Interviewer: The target is the molybdopterin synthase sulfur carrier subunit from Bacteroidota.

Target sequence: MKSFKILTFGITREITGQSPLIFESDAANVSELKSALMQQFPALKDLKSLAISVNQQYAEDFDKLETKDEIALIPPVAGG

Starting minibinder: PSDAEVTRMAKDLIAEIDAVLKEASKVPDSKKSKLILFLLGQLRKVKSALQSQIKKGEFALAMINISLGTDDVAYYKKVVANQ

Co-folded model of the target and the binder:
Amino acid sequence: MKSFKILTFGITREITGQSPLIFESDAANVSELKSALMQQFPALKDLKSLAISVNQQYAEDFDKLETKDEIALIPPVAGG
Amino acid sequence: PSDAEVTRMAKDLIAEIDAVLKEASKVPDSKKSKLILFLLGQLRKVKSALQSQIKKGEFALAMINISLGTDDVAYYKKVVANQ
Repeated sequence: MKSFKILTFGITREITGQSPLIFESDAANVSELKSALMQQFPALKDLKSLAISVNQQYAEDFDKLETKDEIALIPPVAGG
Repeated sequence: PSDAEVTRMAKDLIAEIDAVLKEASKVPDSKKSKLILFLLGQLRKVKSALQSQIKKGEFALAMINISLGTDDVAYYKKVVANQ
């Protein structure tokens, strides 16, 4: 079980109630992290998109994650 | 903190956001990264919310937004420094 420190912005901050969010998960990549987050915070599934930033760059679903990584949830830009 | 102290803190953060926005305007949006464009939008929203909250006397909400907005400015500056 890994402990991730995740920065949240906009609606993702409202949904999770925290920034930074401390999130416990065995996720090994971005896709698994998104899935784990959506299970704990179901309202994230309602967003048109949810992007993950890793170390200040948008990440792809298969990118590996480590607890030392700086992770951010980036909600859809349009409409809020 | 007192209402006056919250107002001062809000004005200081707004001034910092304004300085960030002014510096960012020296580069066309077409040359900014997607993440930078998103974060600049966040900072504009923080400024707008603080102005409204102070005007309405919503000082407890303003304090929360000051804390979050301060972190948002710090993150923006870190992203800029690393690009």

Designer: All structures and effects on binding here are model predictions, and none has been measured.

Interviewer: The first round mutates the binder's tyrosine 75 to phenylalanine. What happens?

Designer: The tyrosine, on helix 3, lies against target Leu7, Phe9, Gln56 and Glu70. Predicted affinity is about unchanged, and tyrosine stays. The variant cannot be placed reliably, so the hydroxyl's role is unclear.

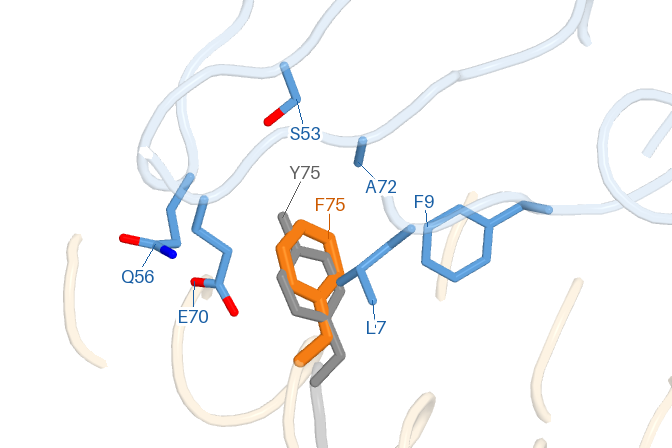
Tyrosine 75 to phenylalanine, with the old side chain gray, the new orange, and target residues including Leu7, Phe9 and Gln56 blue. Only one of the repeated predictions is pictured each time, with dashes for its possible hydrogen bonds; the discussion ignores those that don't recur across predictions.

Interviewer: And phenylalanine 38 to leucine, on helix 2?

Designer: The ring touches target Phe9, Ile74 and Pro75. The mutation brings a predicted gain, making this the best design so far. Leucine keeps only Ile74, but binder Leu35 gains target Ser53 and Gln57, and binder Gln42 hydrogen-bonds to the target's Pro75 backbone. The benefit may come from these neighbors settling in.

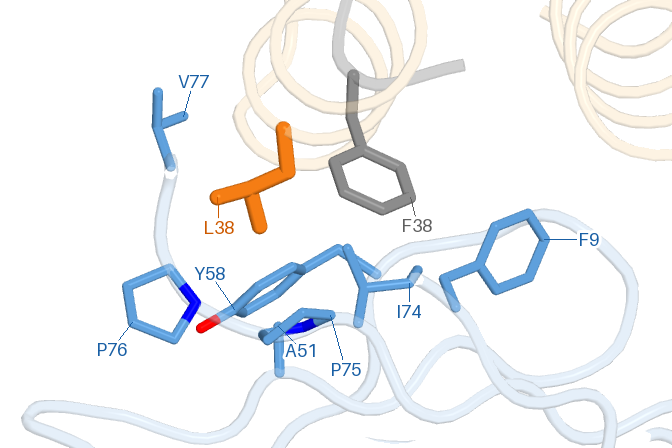
Phenylalanine 38 to leucine, with target Phe9, Ile74 and Pro75.

Interviewer: What about taking that leucine 38 to tryptophan?

Designer: Leucine rests on target Ile74 alone. Predicted affinity increases greatly, and tryptophan is carried forward. The binder shifts, and the indole spans target Ala51, Tyr58 and Ile74, a patch it probably fits better than either earlier residue. Despite some losses elsewhere, binder Lys34 gains a salt bridge to target Glu60, and binder Gln53 a hydrogen bond to the target's Ala78 backbone.

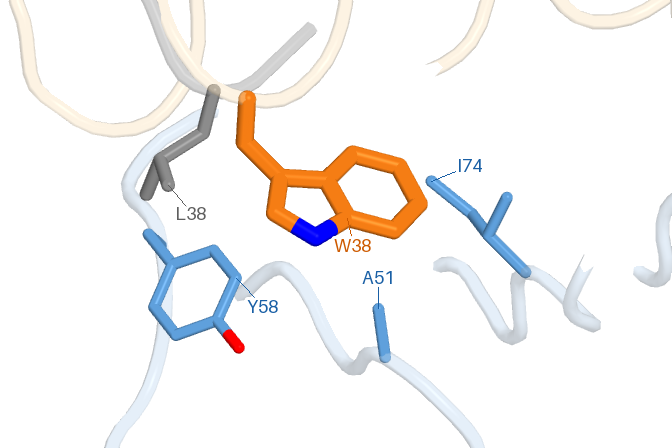
Leucine 38 to tryptophan, with target Ala51, Tyr58 and Ile74 and the old binder overlaid on the new pose.

Interviewer: How does aspartate 72 to valine fare?

Designer: This helix 3 aspartate now only grazes target Phe9 and Ile74. Predicted affinity holds level, so aspartate remains. Valine packs against Phe9, perhaps offsetting the loss of binder Gln42's hydrogen bond and binder Leu61's contact with target Ala78.

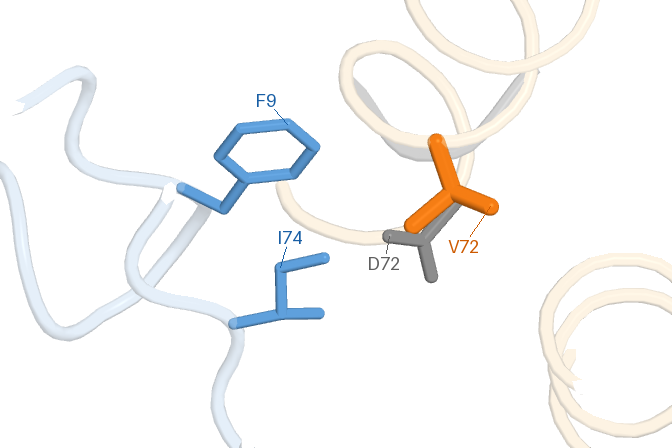
Aspartate 72 to valine, with target Phe9 and Ile74.

Interviewer: Next come glutamine 42 to phenylalanine and lysine 78 to arginine, together.

Designer: The glutamine bonds to the target's Pro75 backbone, while the lysine, on helix 3, pairs with target Glu70. The result is a large predicted loss, with no dependable pose. Phenylalanine cannot make that hydrogen bond, but this round cannot separate the mutations.

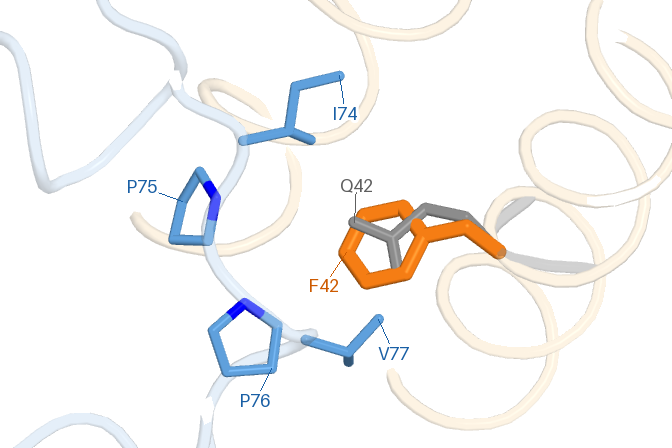
Glutamine 42 to phenylalanine, overlaid on the earlier pose, with target Pro75 and Val77.

Interviewer: What does aspartate 72 to phenylalanine do?

Designer: Again the aspartate just brushes target Phe9 and Ile74. Predicted affinity decreases sharply. The ring reaches target Ile74 and Pro75, but binder Tyr75 loses Ile74 and binder Leu61 loses target Ala78. Since valine is tolerated, the likely problem is bulk.

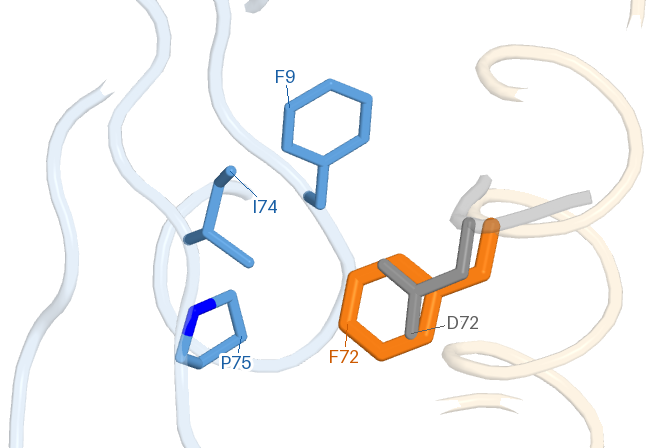
Aspartate 72 to phenylalanine, with target Phe9, Ile74 and Pro75.

Interviewer: And leucine 61 to methionine?

Designer: This helix 3 leucine sits against Ala78 and Gly79 in the target's tail. The mutation is expected to reduce affinity greatly. Methionine finds no lasting contact, the binder moves, and the salt bridge to target Glu60 disappears. Leucine's shape may help hold the tail.

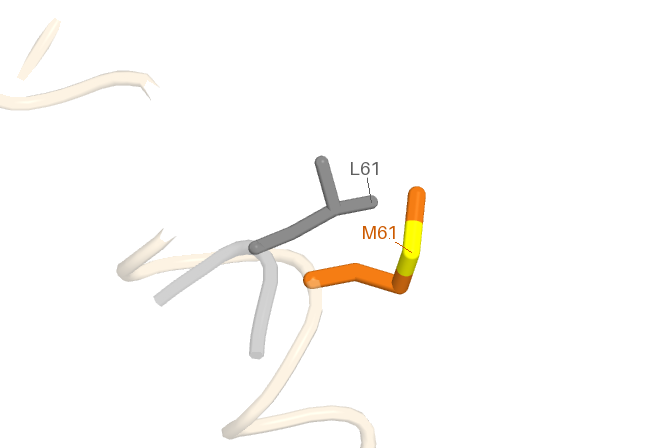
Leucine 61 to methionine, with the old binder overlaid on the new pose and no target residue near enough to draw.

Interviewer: What about lysine 34 to arginine with leucine 68 to phenylalanine?

Designer: The lysine, on helix 2, touches target Tyr58 and pairs with Glu60. The leucine, on helix 3, meets target Pro75 and Val77. Together they give a predicted loss. In a shifted pose, arginine keeps Tyr58 without the salt bridge, and phenylalanine lies against target Arg13. Either could be responsible.

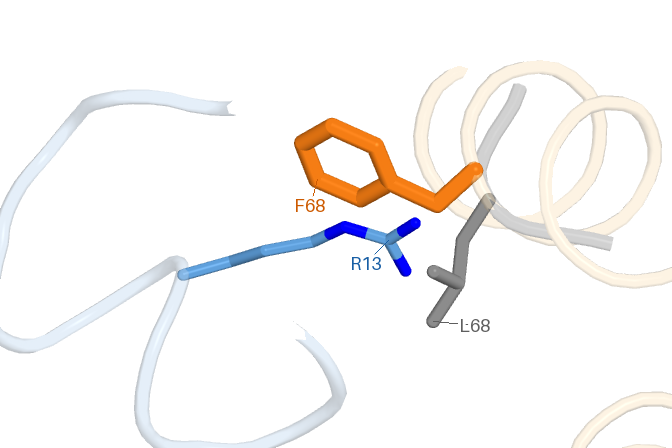
Leucine 68 to phenylalanine, with target Arg13 and the old binder overlaid on the new pose.

Interviewer: How about glutamine 42 to arginine?

Designer: Glutamine donates the hydrogen bond to the target's Pro75 backbone. Predicted affinity decreases steeply. Arginine keeps that bond, though binder Lys45 loses target Val77 and binder Tyr75 loses target Ala72. The longer, charged side chain may disturb the fit, but the contacts hardly explain so large a drop.

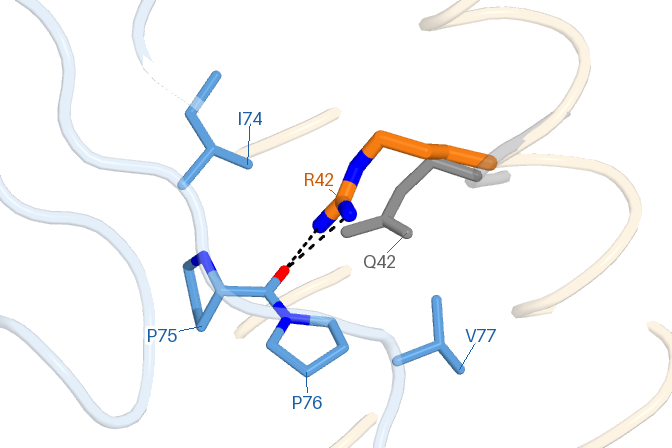
Glutamine 42 to arginine, with target Pro75 and Val77.

Interviewer: The next round pairs valine 46 to isoleucine with glutamate 58 to lysine.

Designer: The valine, on helix 2, scarcely reaches target Val77, and the glutamate, in a loop, has no steady partner on the target. The pair is expected to enhance affinity, and both join the best design so far. Isoleucine packs against Val77, which binder Leu68 releases, while the lysine makes no lasting contact. The added reach plausibly helps, but the charge reversal may contribute too.

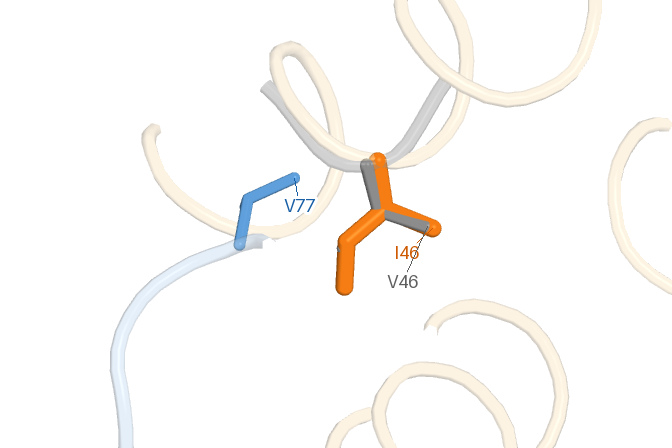
Valine 46 to isoleucine, with target Val77.

Interviewer: What does lysine 78 to arginine do alone?

Designer: Lysine forms the salt bridge with target Glu70. There is a large predicted loss. Arginine keeps the charge but makes no stable contact, and hydrogen bonds to target Ala78 and Arg13 vanish elsewhere. Side-chain geometry seems to matter beyond charge.

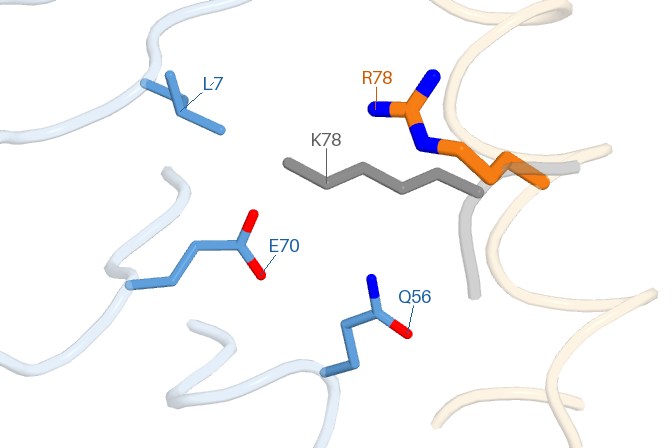
Lysine 78 to arginine, with target Leu7, Gln56 and Glu70.

Interviewer: And asparagine 65 to leucine with aspartate 71 to serine, both on helix 3?

Designer: The asparagine hydrogen-bonds to the target's Ala78 backbone. The aspartate touches target Phe9, bonds to the Gly10 backbone and pairs with Arg13. Predicted affinity decreases greatly, and the pose is uncertain. Losing either residue's polar interactions could explain it.

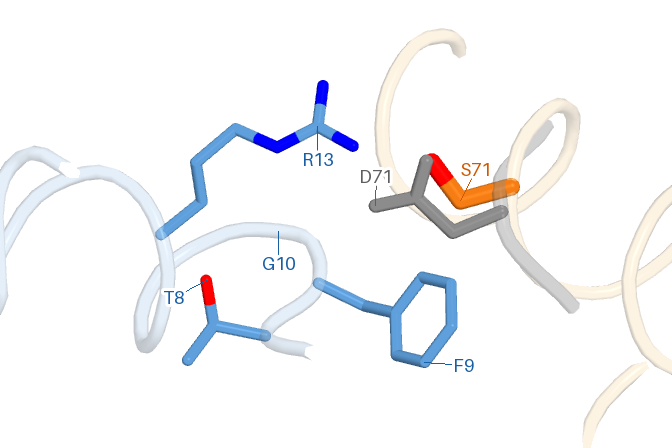
Aspartate 71 to serine, with target Phe9, Gly10 and Arg13.

Interviewer: What about leucine 61 to isoleucine?

Designer: Leucine still lies against target Ala78 and Gly79. The predicted loss is large, and no reliable pose emerges. Taken with methionine, this suggests the site needs leucine's particular shape as well as its hydrophobicity.

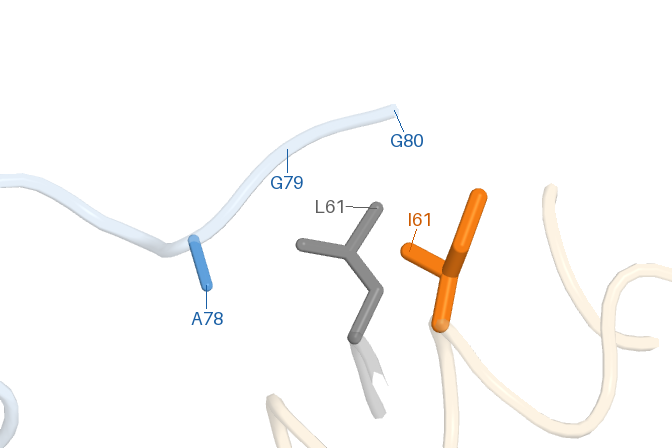
Leucine 61 to isoleucine, with target Ala78, Gly79 and Gly80.

Interviewer: Next is leucine 68 to serine with valine 73 to isoleucine.

Designer: The leucine now contacts target Gly10 and Pro75, while the valine, also on helix 3, has no steady target contact. The pair is expected to reduce affinity substantially. Serine only skims target Gly10, Ile11 and Pro75, and isoleucine gains no partner. Lost packing is the likelier cause, though it is not isolated.

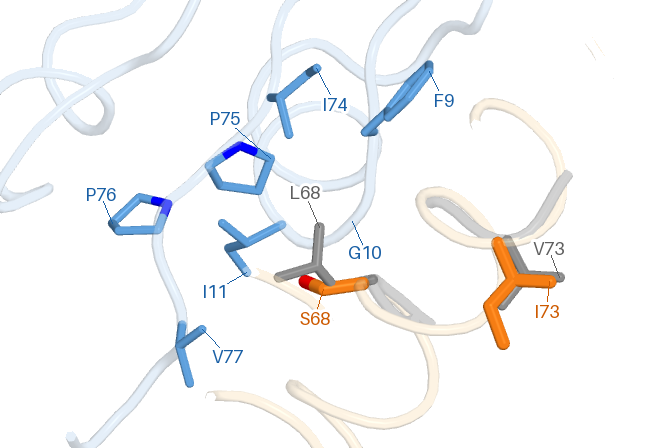
Leucine 68 to serine and valine 73 to isoleucine, with target Gly10, Ile11 and Pro75.

Interviewer: How does serine 67 to tryptophan fare?

Designer: This helix 3 serine hydrogen-bonds to target Arg13. Predicted affinity decreases sharply. The variant has no trustworthy placement, but a bulky indole probably cannot replace a small hydroxyl as arginine's partner.

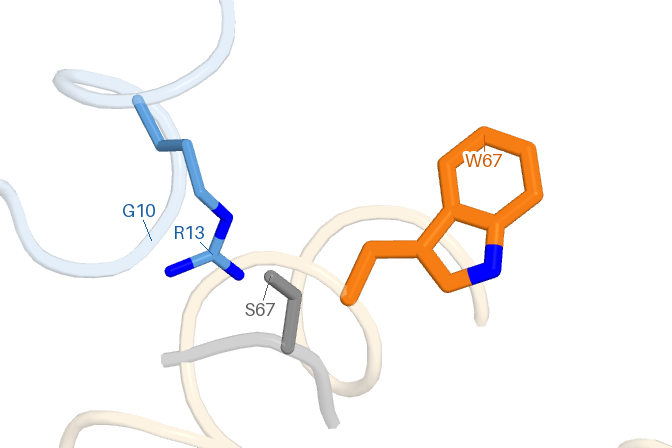
Serine 67 to tryptophan, overlaid on the earlier pose, with target Gly10 and Arg13.

Interviewer: And serine 67 to leucine?

Designer: The starting contact is the same bond to target Arg13. This too is a large predicted loss with an unresolved pose. Both replacements add bulk and remove the hydroxyl, so either change might matter.

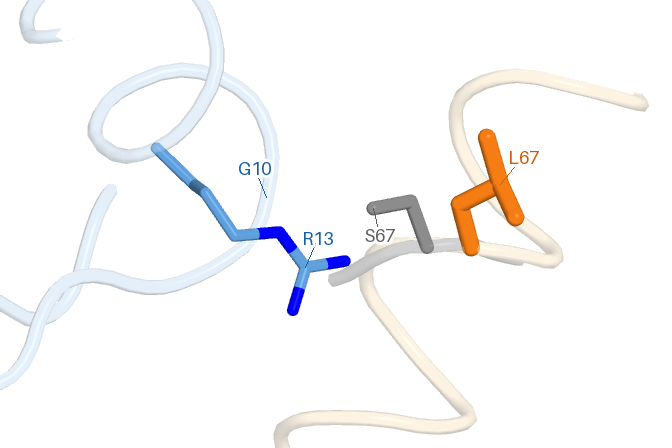
Serine 67 to leucine, with target Gly10 and Arg13.

Interviewer: What of alanine 49 to glycine with leucine 68 to tyrosine?

Designer: The alanine, on helix 2, grazes target Val77, and the leucine rests on target Gly10 and Pro75. Predicted affinity decreases greatly. Glycine has no stable contact, tyrosine turns to target Arg13, and the binder shifts, losing its bridge to target Glu60. That echoes phenylalanine at 68, suggesting rings fit poorly, although glycine may also weaken the helix.

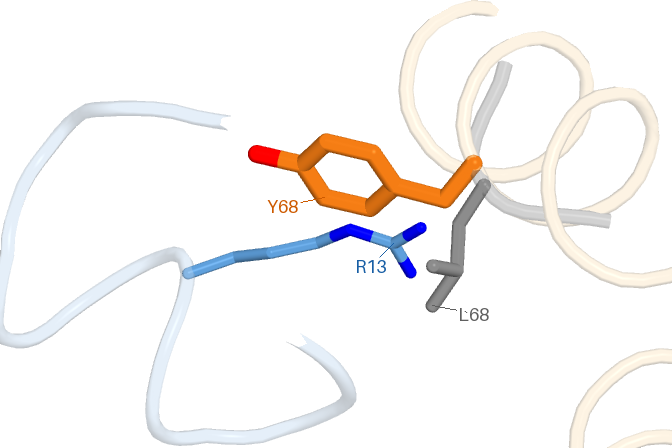
Leucine 68 to tyrosine, with target Arg13 and the old binder overlaid on the new pose.

Interviewer: And leucine 39 to tyrosine with aspartate 71 to isoleucine?

Designer: The leucine, on helix 2, lightly touches target Ile74, while the aspartate engages target Phe9, Gly10 and Arg13. A large predicted loss follows, without a dependable pose. Isoleucine cannot make aspartate's polar bonds, but crowding by tyrosine is also possible.

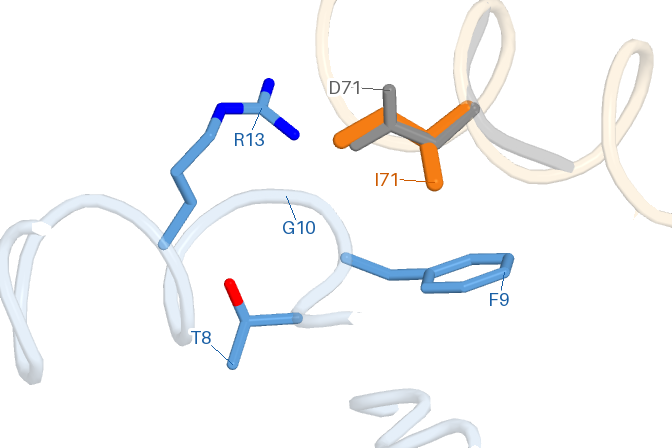
Aspartate 71 to isoleucine, overlaid on the earlier pose, with target Phe9, Gly10 and Arg13.

Interviewer: Which design is best overall?

Designer: The one carrying phenylalanine 38 to tryptophan, valine 46 to isoleucine and glutamate 58 to lysine. It shows a large predicted gain over the start, with a confidently modelled interface.

Final sequence: PSDAEVTRMAKDLIAEIDAVLKEASKVPDSKKSKLILWLLGQLRKIKSALQSQIKKGKFALAMINISLGTDDVAYYKKVVANQ

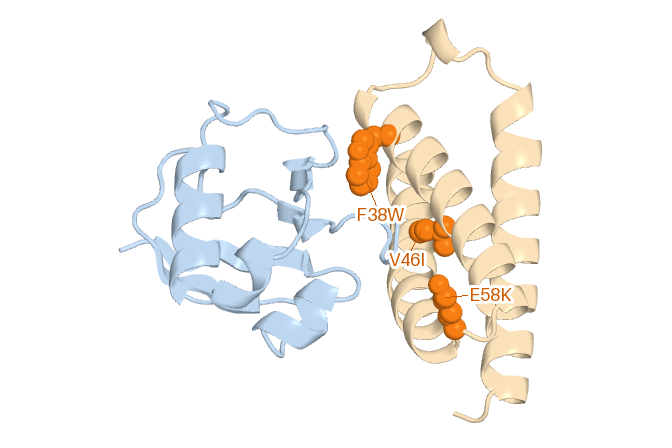
The whole final complex, with the target pale blue, the binder pale orange and side chains that differ from the start as orange spheres.

Interviewer: So what does this target want from a binder?

Designer: On binder helix 2, the predictions favor a broad aromatic, Trp38, over target Ala51, Tyr58 and Ile74. Beside it, binder Leu35 packs around target Tyr58, and binder Lys34 pairs with target Glu60.

Along the target's tail, from Pro75 to Gly79, they favor aliphatic packing from binder Ile46, Leu61 and Leu68, with the amides of binder Gln42, Gln53 and Asn65 bonding to its backbone.

On helix 3, they favor small polar partners, Ser67 and Asp71, for target Arg13, an aromatic at 75 against target Phe9, and lysine at 78 for target Glu70.

They disfavor bulk at binder positions 67 and 72, arginine at 42 or 78, and even close substitutes for Leu61. Keeping binder Leu68 and Asp71 also looks prudent, though that evidence comes only from paired mutations.